Nanobody design against an Actinomycetes arsenate reductase

Target, arsenate reductase: MDSLLTTDACTLPTTDRPLRLAEFDDLFETSVHQAEFAGDLVRLQLTGEVGLEARVRDLAERESACCSFFTFELTGDDEHLTLDISVLPQHRDLLDDLAARARRLSA

Starting nanobody: QLQLVESGGGLVQAGGSMRLSCAASGFTNIAGMGWHRQAPGKQRELVAKIYINVKTYDDSVKGRFTISRDNTKNTVYLQMNSLKVEDTAVYYCAAHDGDYDDHDPYWGQGTQVTVSS

Folding the sequences together gives this model.
């Protein structure tokens, strides 16, 4: 079972967690064209249709509101968006699990 | 009374560093805070904003500026490193009141940052 579904560090109800993960999976599958994985940081390069930056920011903000273990940094615009995702060391397993999903889906 | 007070601005040499602070008072619920800047003759533009653990930076400051927030003090900070002459501007603190889900932030009065070559 993915640690993102079971972690105590998140207040999102467990029945909603698969839906939130599906939003990330969709983002990884449809918009990420390059991903770099380095220790406590995942850097994603995204491109897509108009509104991509706002959609990614909304997803990150909703995740941040219930699950404070990720830090998200956004730079750029709808055509060239960079999303950096990082954690404190005690939550490294959560980032590793998200990174594994991103690696699998962003081919 | 809602109030945002910026501090930390001034004169700094290019390549130098400066830290801005903005203390919010009177707010019952702050959704997000940020920094904008306005150079003479230009429109006010976003520099950085923070909502909980989501940070957004303008491309021109990525890697040089860091935004952070102390929720216990309702204070937002902007650490500015590797300053350039083009960073010269009045820097404005912004805060969104979460009670209204509003589209316009509250603004501070601004603090001048001048970067000399």
């Amino acid at each position: 079972m993915d640690s993102l579904l079971t972690t105590d560090a998140c207040t999102l109800p467990t029945t909603d967690r698969p839906l939130r993960l599906a939003e990330f999976d969709d983002l990884f599958e449809t918009s990420v064209h390059q991903a770099e994985f380095a220790g406590d940081l995942v850097r994603l390069q995204l491109t897509g249709e108009v509104g991509l930056e706002a959609r990614v920011r909304d997803l990150a903000e909703r995740e941040s509101a219930c699950c404070s273990f990720f830090t998200f940094e956004l730079t750029g615009d709808d055509e060239h968006l960079t999303l950096d995702i990082s954690v404190l060391p005690q939550h490294r397993d959560l980032l590793d699990d998200l990174a594994a999903r991103a690696r699998r889906l962003s081919a | 009374q809602l109030q945002l007070v910026e501090s930390g601005g001034g004169l700094v040499q290019a390549g130098g560093s400066m830290r801005l602070s903005c203390a919010a008072s009177g707010f019952t619920n702050i959704a997000g805070m940020g920094w904008h800047r306005q150079a003479p003759g230009k429109q006010r533009e976003l520099v950085a904003k923070i909502y909980i653990n989501v940070k957004t930076y303008d491309d021109s400051v990525k890697g040089r500026f860091t935004i952070s927030r102390d929720n216990t003090k309702n204070t937002v900070y902007l650490q500015m490193n590797s300053l350039k002459v083009e960073d010269t501007a009045v820097y404005y603190c912004a805060a969104h009141d979460g009670d209204y889900d509003d589209h316009d932030p509250y603004w501070g009065q601004g603090t001048q940052v001048t970067v000399s070559s």

The site on the target combines a helical face (E53, R57, A60, E61, S64, A65), a strand running from T71 to T75, the loop residues S68, F70 and G76, and the nearby strand residues R43 and D84. The starting binder lays CDR2 along the strand, pairing backbone to backbone with target F72 and L74. Binder Y51, I52 and V54 rest on the helix, while framework residues D59 and K62 meet target T75. Numbering is sequential along each chain and follows no antibody scheme.

All structures and effects on binding here are computed predictions, not measurements. Each trial modifies the working design, meaning the best design so far, and is compared with it.

Trial 1. The calculations indicate that K55R with D58I favors complex formation. Arginine at binder position 55 keeps the backbone hydrogen bonds to target F72 and L74 but gives up lysine's contact with E73. Position 58 only grazes target T75, before and after. Binder Y57 gains a backbone hydrogen bond with target G76, so the benefit may come from longer strand pairing. Both replacements carry forward.

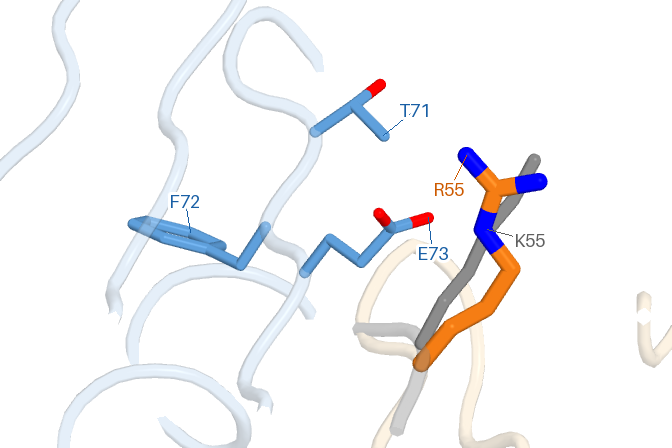
K55R beside target T71, F72 and E73, with the old side chain gray, the new one orange and target residues blue. Dashes in these pictures mark polar contacts in a single prediction; a bond that most other predictions lack is treated as absent in the text.

Trial 2. For I52A with R55K, predicted binding is lower. Binder I52 covers target S64 and A65, whereas alanine reaches only S64. Lysine at 55 keeps the backbone pairing and recovers contact with target E73. Thinner coverage of the helix is a plausible cost, though the return to lysine may also matter. Neither replacement is kept.

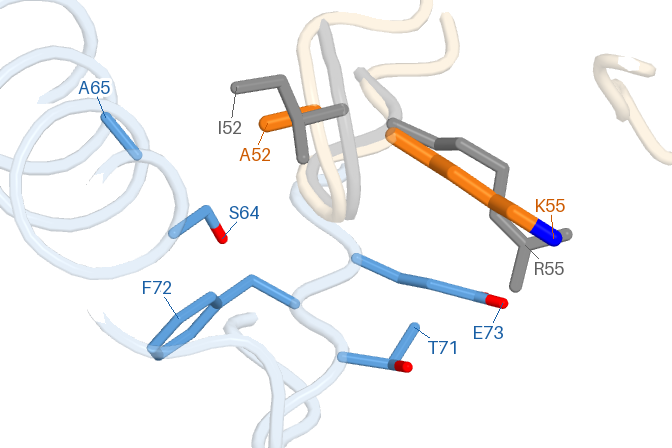
R55K and I52A with target S64, A65, T71, F72 and E73.

Trial 3. Relative to the working design, I52L with T56Y makes the modelled interaction stronger. Leucine lies against target S64 and A65, as isoleucine does. Binder T56 only skims target E53, R57 and L74, but tyrosine settles against E53, L74 and G76 and hydrogen-bonds to the G76 backbone. The ring probably fills surface that threonine leaves open, although leucine may share the credit. Both join the working design.

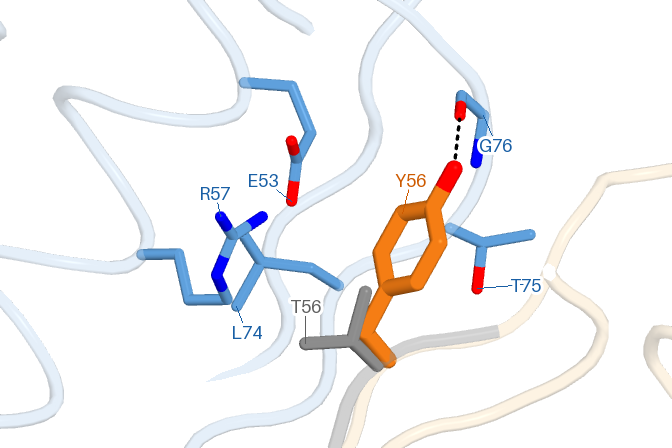
T56Y with target E53, R57, L74, T75 and G76.

Trial 4. Y51K with Y57I is calculated to favor complex formation. Lysine at 51 keeps tyrosine's contact with target E61 and adds a salt bridge to its carboxylate. Isoleucine at 57 still touches target E73 and pairs with L74, but exchanges the backbone bond to G76 for one to T75. Binder R55 and D59 gain contact with target E73 and T75, respectively. Charge pairing and a closer fit along the strand may both contribute, and both replacements carry forward.

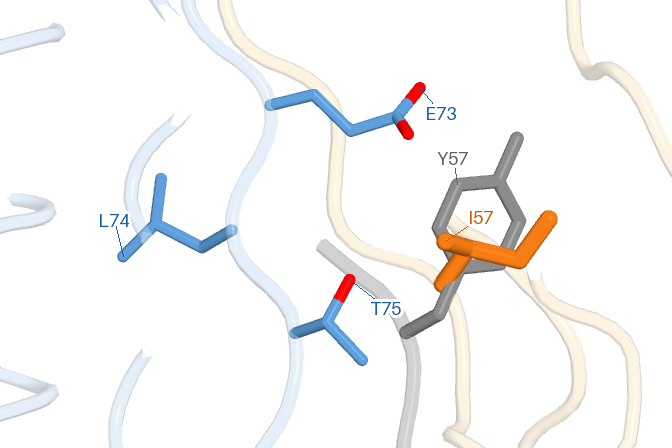
Y57I with target E73, L74 and T75.

Trial 5. For K51G with I57V, predicted binding is much lower. No reliable bound structure emerges, so the new contacts are unknown. Glycine cannot supply the salt bridge to target E61, and valine shortens the side chain that lies against target E73. Either loss could matter, and the pair is dropped.

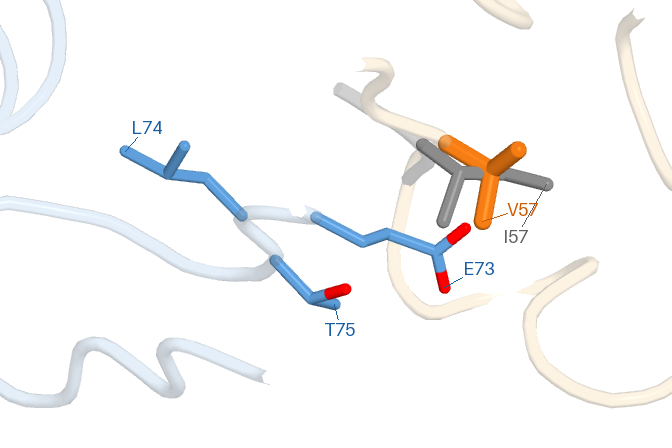
I57V overlaid on the working design's pose, with target E73, L74 and T75.

Trial 6. Against the working design, L52A with I57Y makes the computed interaction much weaker. Alanine loses target A65 and scarcely reaches S64. Tyrosine restores backbone pairing with target G76 in place of the bond to T75. Binder R55 loses its contact with target E73, binder K62 its salt bridge to E73, and binder D59 its contact with target T75. The fit appears to loosen at both helix and strand, and neither replacement stays.

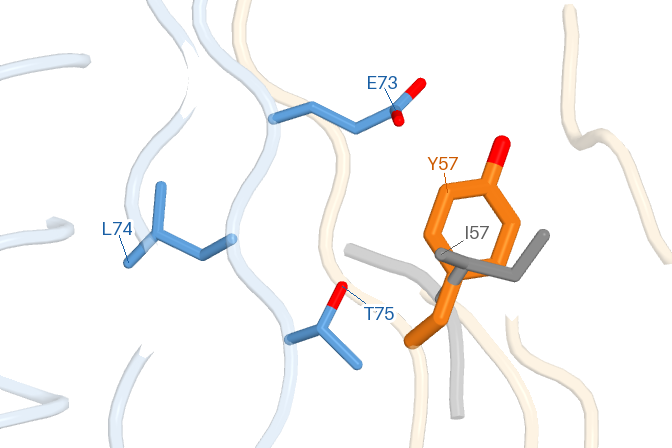
I57Y with target E73, L74 and T75.

Trial 7. The calculations indicate that I57Y with D99S strongly disfavors complex formation. Binder position 99, in CDR3, has no lasting target contact in either form. With tyrosine at 57, the backbone bond again moves from target T75 to G76. Binder Y56 and D59 come away from T75, and binder K62 loses its salt bridge to target E73. Tyrosine is the likelier cause, though an indirect effect of D99S remains possible. Both are discarded.

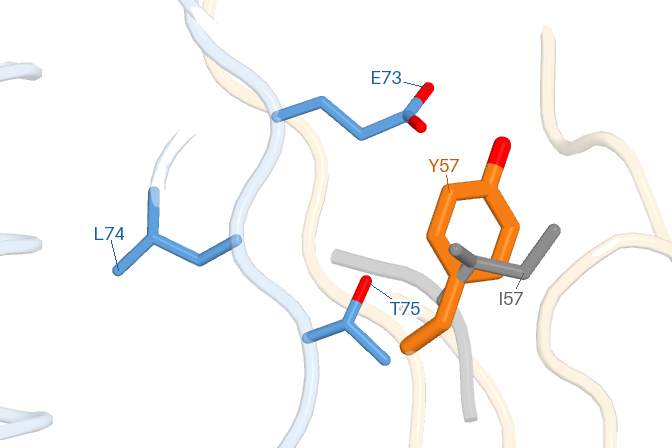
I57Y beside target strand residues E73, L74 and T75.

Trial 8. For Y56R with I57Y, expected binding is much lower. Arginine keeps the hydrogen bond to target G76 and forms a salt bridge with E53, but leaves T75 and approaches the positive target R57. Tyrosine at binder position 57 lacks isoleucine's contacts with target E73 and T75. Binder D59 also leaves T75, and binder K62 loses its salt bridges to target E73 and D84. The new charge pair apparently cannot offset these changes, so the working design stands.

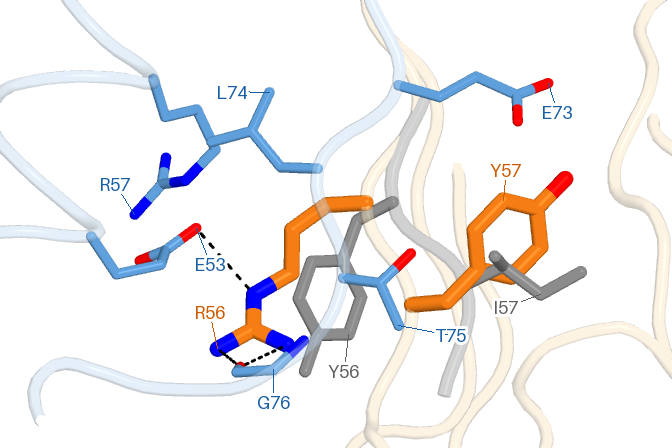
Y56R and I57Y with target E53, R57, E73, L74, T75 and G76.

Trial 9. Relative to the working design, I57E with I58T makes the predicted interaction much weaker. The binder cannot be placed with confidence. Glutamate would put a negative charge where isoleucine meets target E73, which suggests repulsion. Binder I58 only brushes target T75, but its replacement cannot be cleared of a role. Neither is retained.

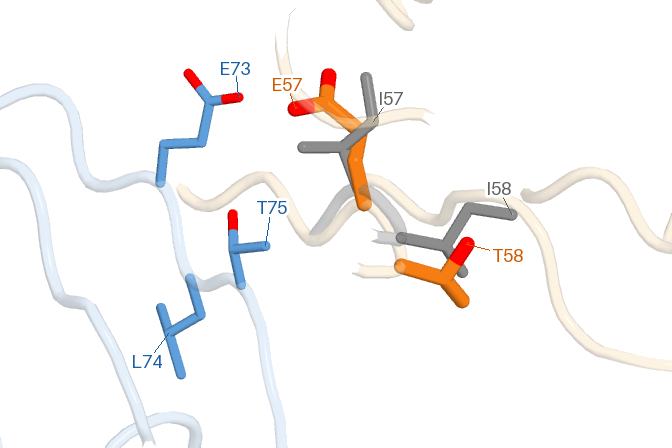
I57E and I58T with target E73, L74 and T75.

Trial 10. L52I with I57L is calculated to disfavor complex formation. Position 52 still covers target S64 and A65, but neighboring binder N53 loses its backbone hydrogen bond to S64. Leucine at 57 keeps target E73 and L74 without the bond to T75. Binder D59 loses T75 too, and binder K62 its salt bridge to E73. Since both replacements preserve size and hydrophobicity, side-chain branching seems to matter at one or both positions. The pair is dropped.

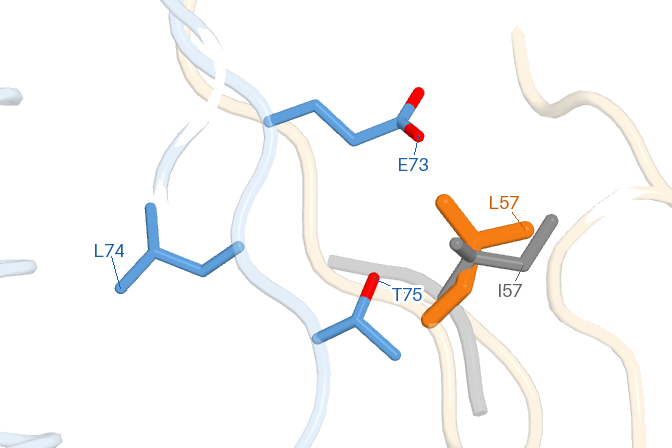
I57L with target E73, L74 and T75.

Trial 11. For L52F with Y56R, modelled binding is lower. Phenylalanine touches target E61 as well as S64 and A65. Arginine trades tyrosine's contact with target T75 for a salt bridge to E53. Binder I57 loses its hydrogen bond to T75 while binder K62 gains one, and binder K49 comes against target R57. These mixed changes do not clearly explain the decline. The working design is unchanged.

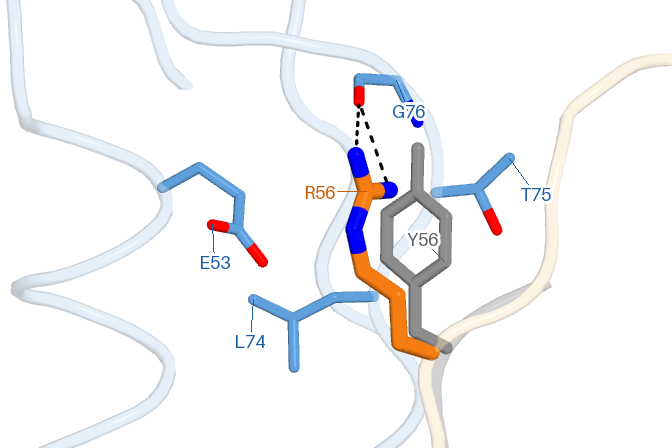
Y56R with target E53, L74, T75 and G76.

Trial 12. Compared with the working design, L52A with G98A makes the predicted interaction much weaker. Binder position 98, in CDR3, makes no steady target contact before or after. Alanine at 52 again gives up target A65 and only grazes S64, while binder K62 gains a hydrogen bond to target T75. Lost packing on the helix is the simplest reading, although replacing glycine could also alter CDR3. Neither replacement is kept.

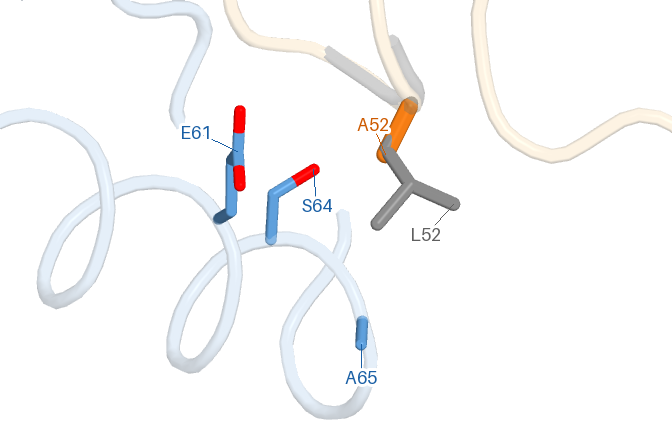
L52A with target E61, S64 and A65.

Trial 13. The calculations indicate that L52N with R55T strongly disfavors complex formation. Asparagine hydrogen-bonds to the target E61 backbone instead of covering S64 and A65. Threonine preserves the strand pairing and adds a hydrogen bond to the target F72 backbone, but loses E73. The binder shifts on the target, and the new polar bonds seem a poor exchange for the lost packing. Both replacements are discarded.

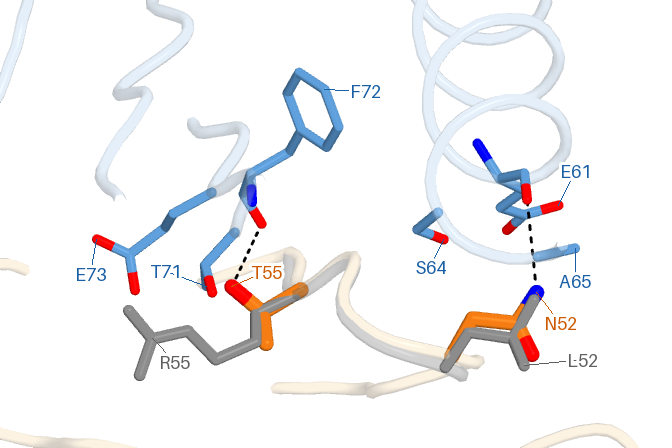
R55T and L52N with target E61, S64, A65, T71, F72 and E73.

Trial 14. For K49S with N53D, computed binding is much lower. No dependable complex is obtained. Serine removes a positive charge near target R57, which might be expected to ease repulsion. Binder N53, however, hydrogen-bonds with target S64, S68 and F72, and aspartate lacks the amide donor suited to the S68 backbone carbonyl. That is a plausible cause, though the pair does not isolate it. The working design stands.

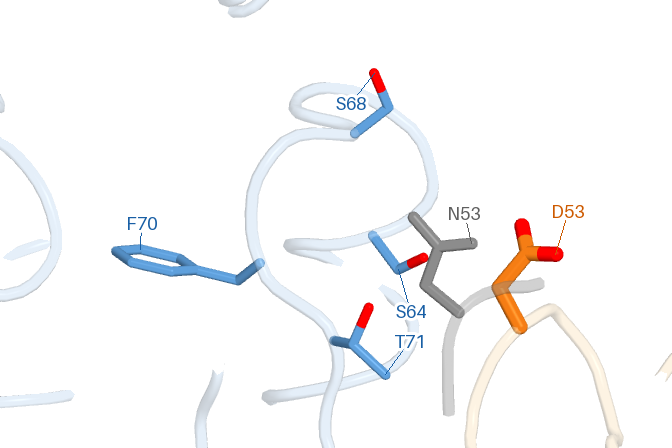
N53D overlaid on the working design's pose, with target S64, S68, F70 and T71.

Trial 15. Relative to the working design, L52I with I57Y makes the modelled interaction much weaker. Isoleucine keeps the helix contacts, but binder N53 again loses its bond to target S64. Binder positions 56, 57 and 59 lose their hold on target T75, and binder D101 approaches the like-charged target E61. Trial 10 differs only by having leucine at 57 and suffers less, so tyrosine is the poorer fit in this background. Neither replacement stays.

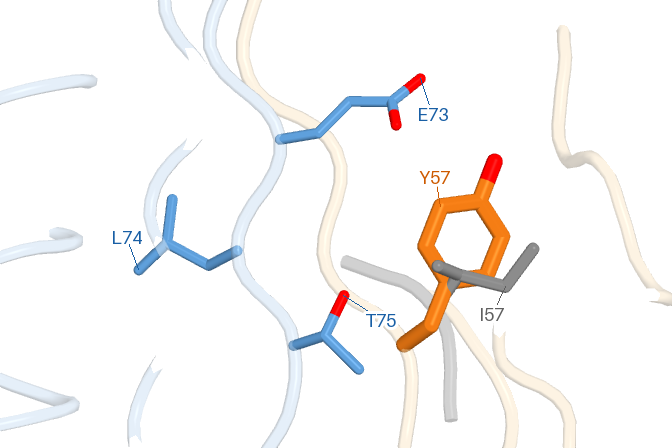
I57Y shown against target E73, L74 and T75.

Trial 16. R55H with I57Y is calculated to strongly disfavor complex formation. Histidine retains arginine's backbone pairing and its contact with target E73. Tyrosine keeps target E73 and L74 but bonds to neither T75 nor G76, and binder Y56 and D59 also lose T75. This recurring loss points toward tyrosine, without showing that histidine is harmless. The pair is dropped.

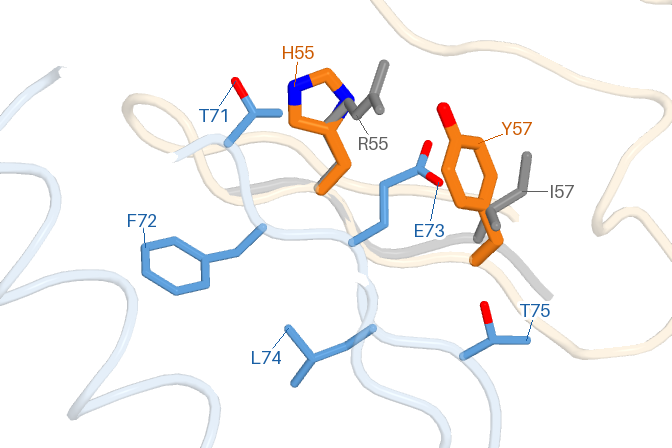
R55H and I57Y with target T71, F72, E73, L74 and T75.

Trial 17. For N53H with V54H, predicted binding is much lower. The binder's placement is too uncertain to assign contacts. In the working design, V54 nestles between helix and strand against target A60, E61 and F72, and binder N53 hydrogen-bonds across the same junction. Bulkier imidazole rings probably crowd this space. Neither replacement is retained.

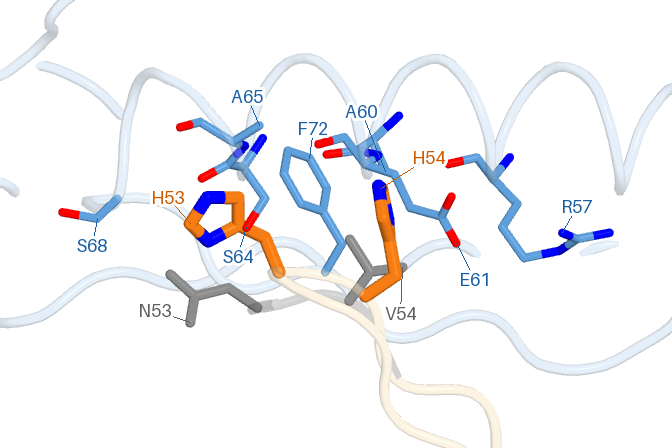
V54H and N53H overlaid on the working design's pose, with target R57, A60, E61, S64, A65, S68 and F72.

Trial 18. Against the working design, R55Q with I57V makes the computed interaction much weaker. No trustworthy bound arrangement results. Binder R55 and I57 both lie against target E73, and the replacements remove a complementary charge and some nonpolar surface there. Valine also accompanies an uncertain structure in trial 5, but is never tested alone. Both are discarded.

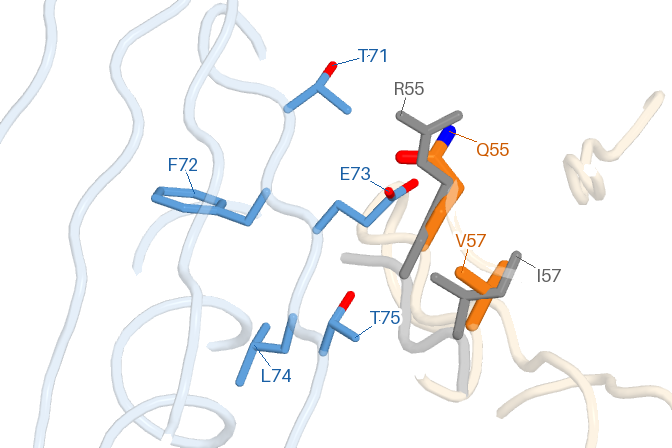
R55Q and I57V overlaid on the working design's pose, with target T71, F72, E73, L74 and T75.

The best design overall comes from trial 4 and carries Y51K, I52L, K55R, T56Y, Y57I and D58I. Its interface is modelled with confidence, and its predicted binding is far better than that of the starting nanobody.

Final nanobody: QLQLVESGGGLVQAGGSMRLSCAASGFTNIAGMGWHRQAPGKQRELVAKIKLNVRYIIDSVKGRFTISRDNTKNTVYLQMNSLKVEDTAVYYCAAHDGDYDDHDPYWGQGTQVTVSS

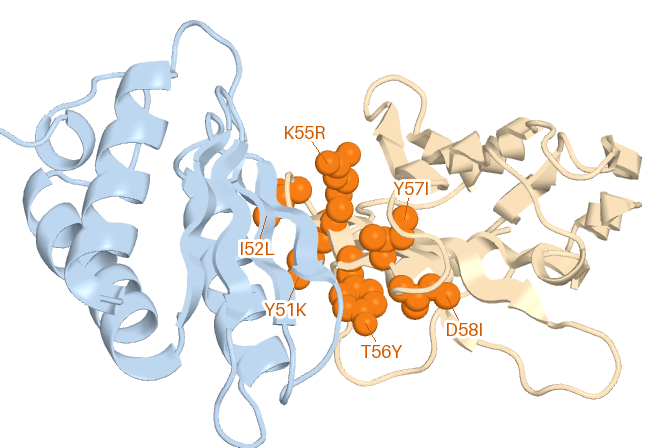
The final complex, with the target pale blue, the binder pale orange and side chains that differ from the start as orange spheres.

The predictions favor a binder whose CDR2 pairs with the target strand at F72 and L74, through the backbone of positions 53, 55 and 57, while its side chains cover the adjoining helix. On the helix side, they favor lysine at 51 opposite target E61 and leucine at 52 over target S64 and A65. At the junction, they favor keeping the hydrogen-bonding asparagine at 53 and the compact valine at 54.

Along the strand, the preferred set is arginine at 55 beside target E73, tyrosine at 56 across target L74 to G76, and isoleucine at 57. That isoleucine goes with a backbone bond to target T75 and with framework support, in which binder D59 meets T75 and binder K62 forms salt bridges to target E73 and D84. Binder I58 and CDR3 make little direct contact.

The predictions argue against small or polar residues at 52, arginine at 56, and tyrosine, glutamate or valine at 57, where even leucine appears in a poorer design. Designs that remove the positive charge at 51 or 55, or put aspartate at 53 or histidines at 53 and 54, also fare badly. Because replacements come in pairs, these preferences are inferences, best supported at the repeatedly varied positions 52 and 57.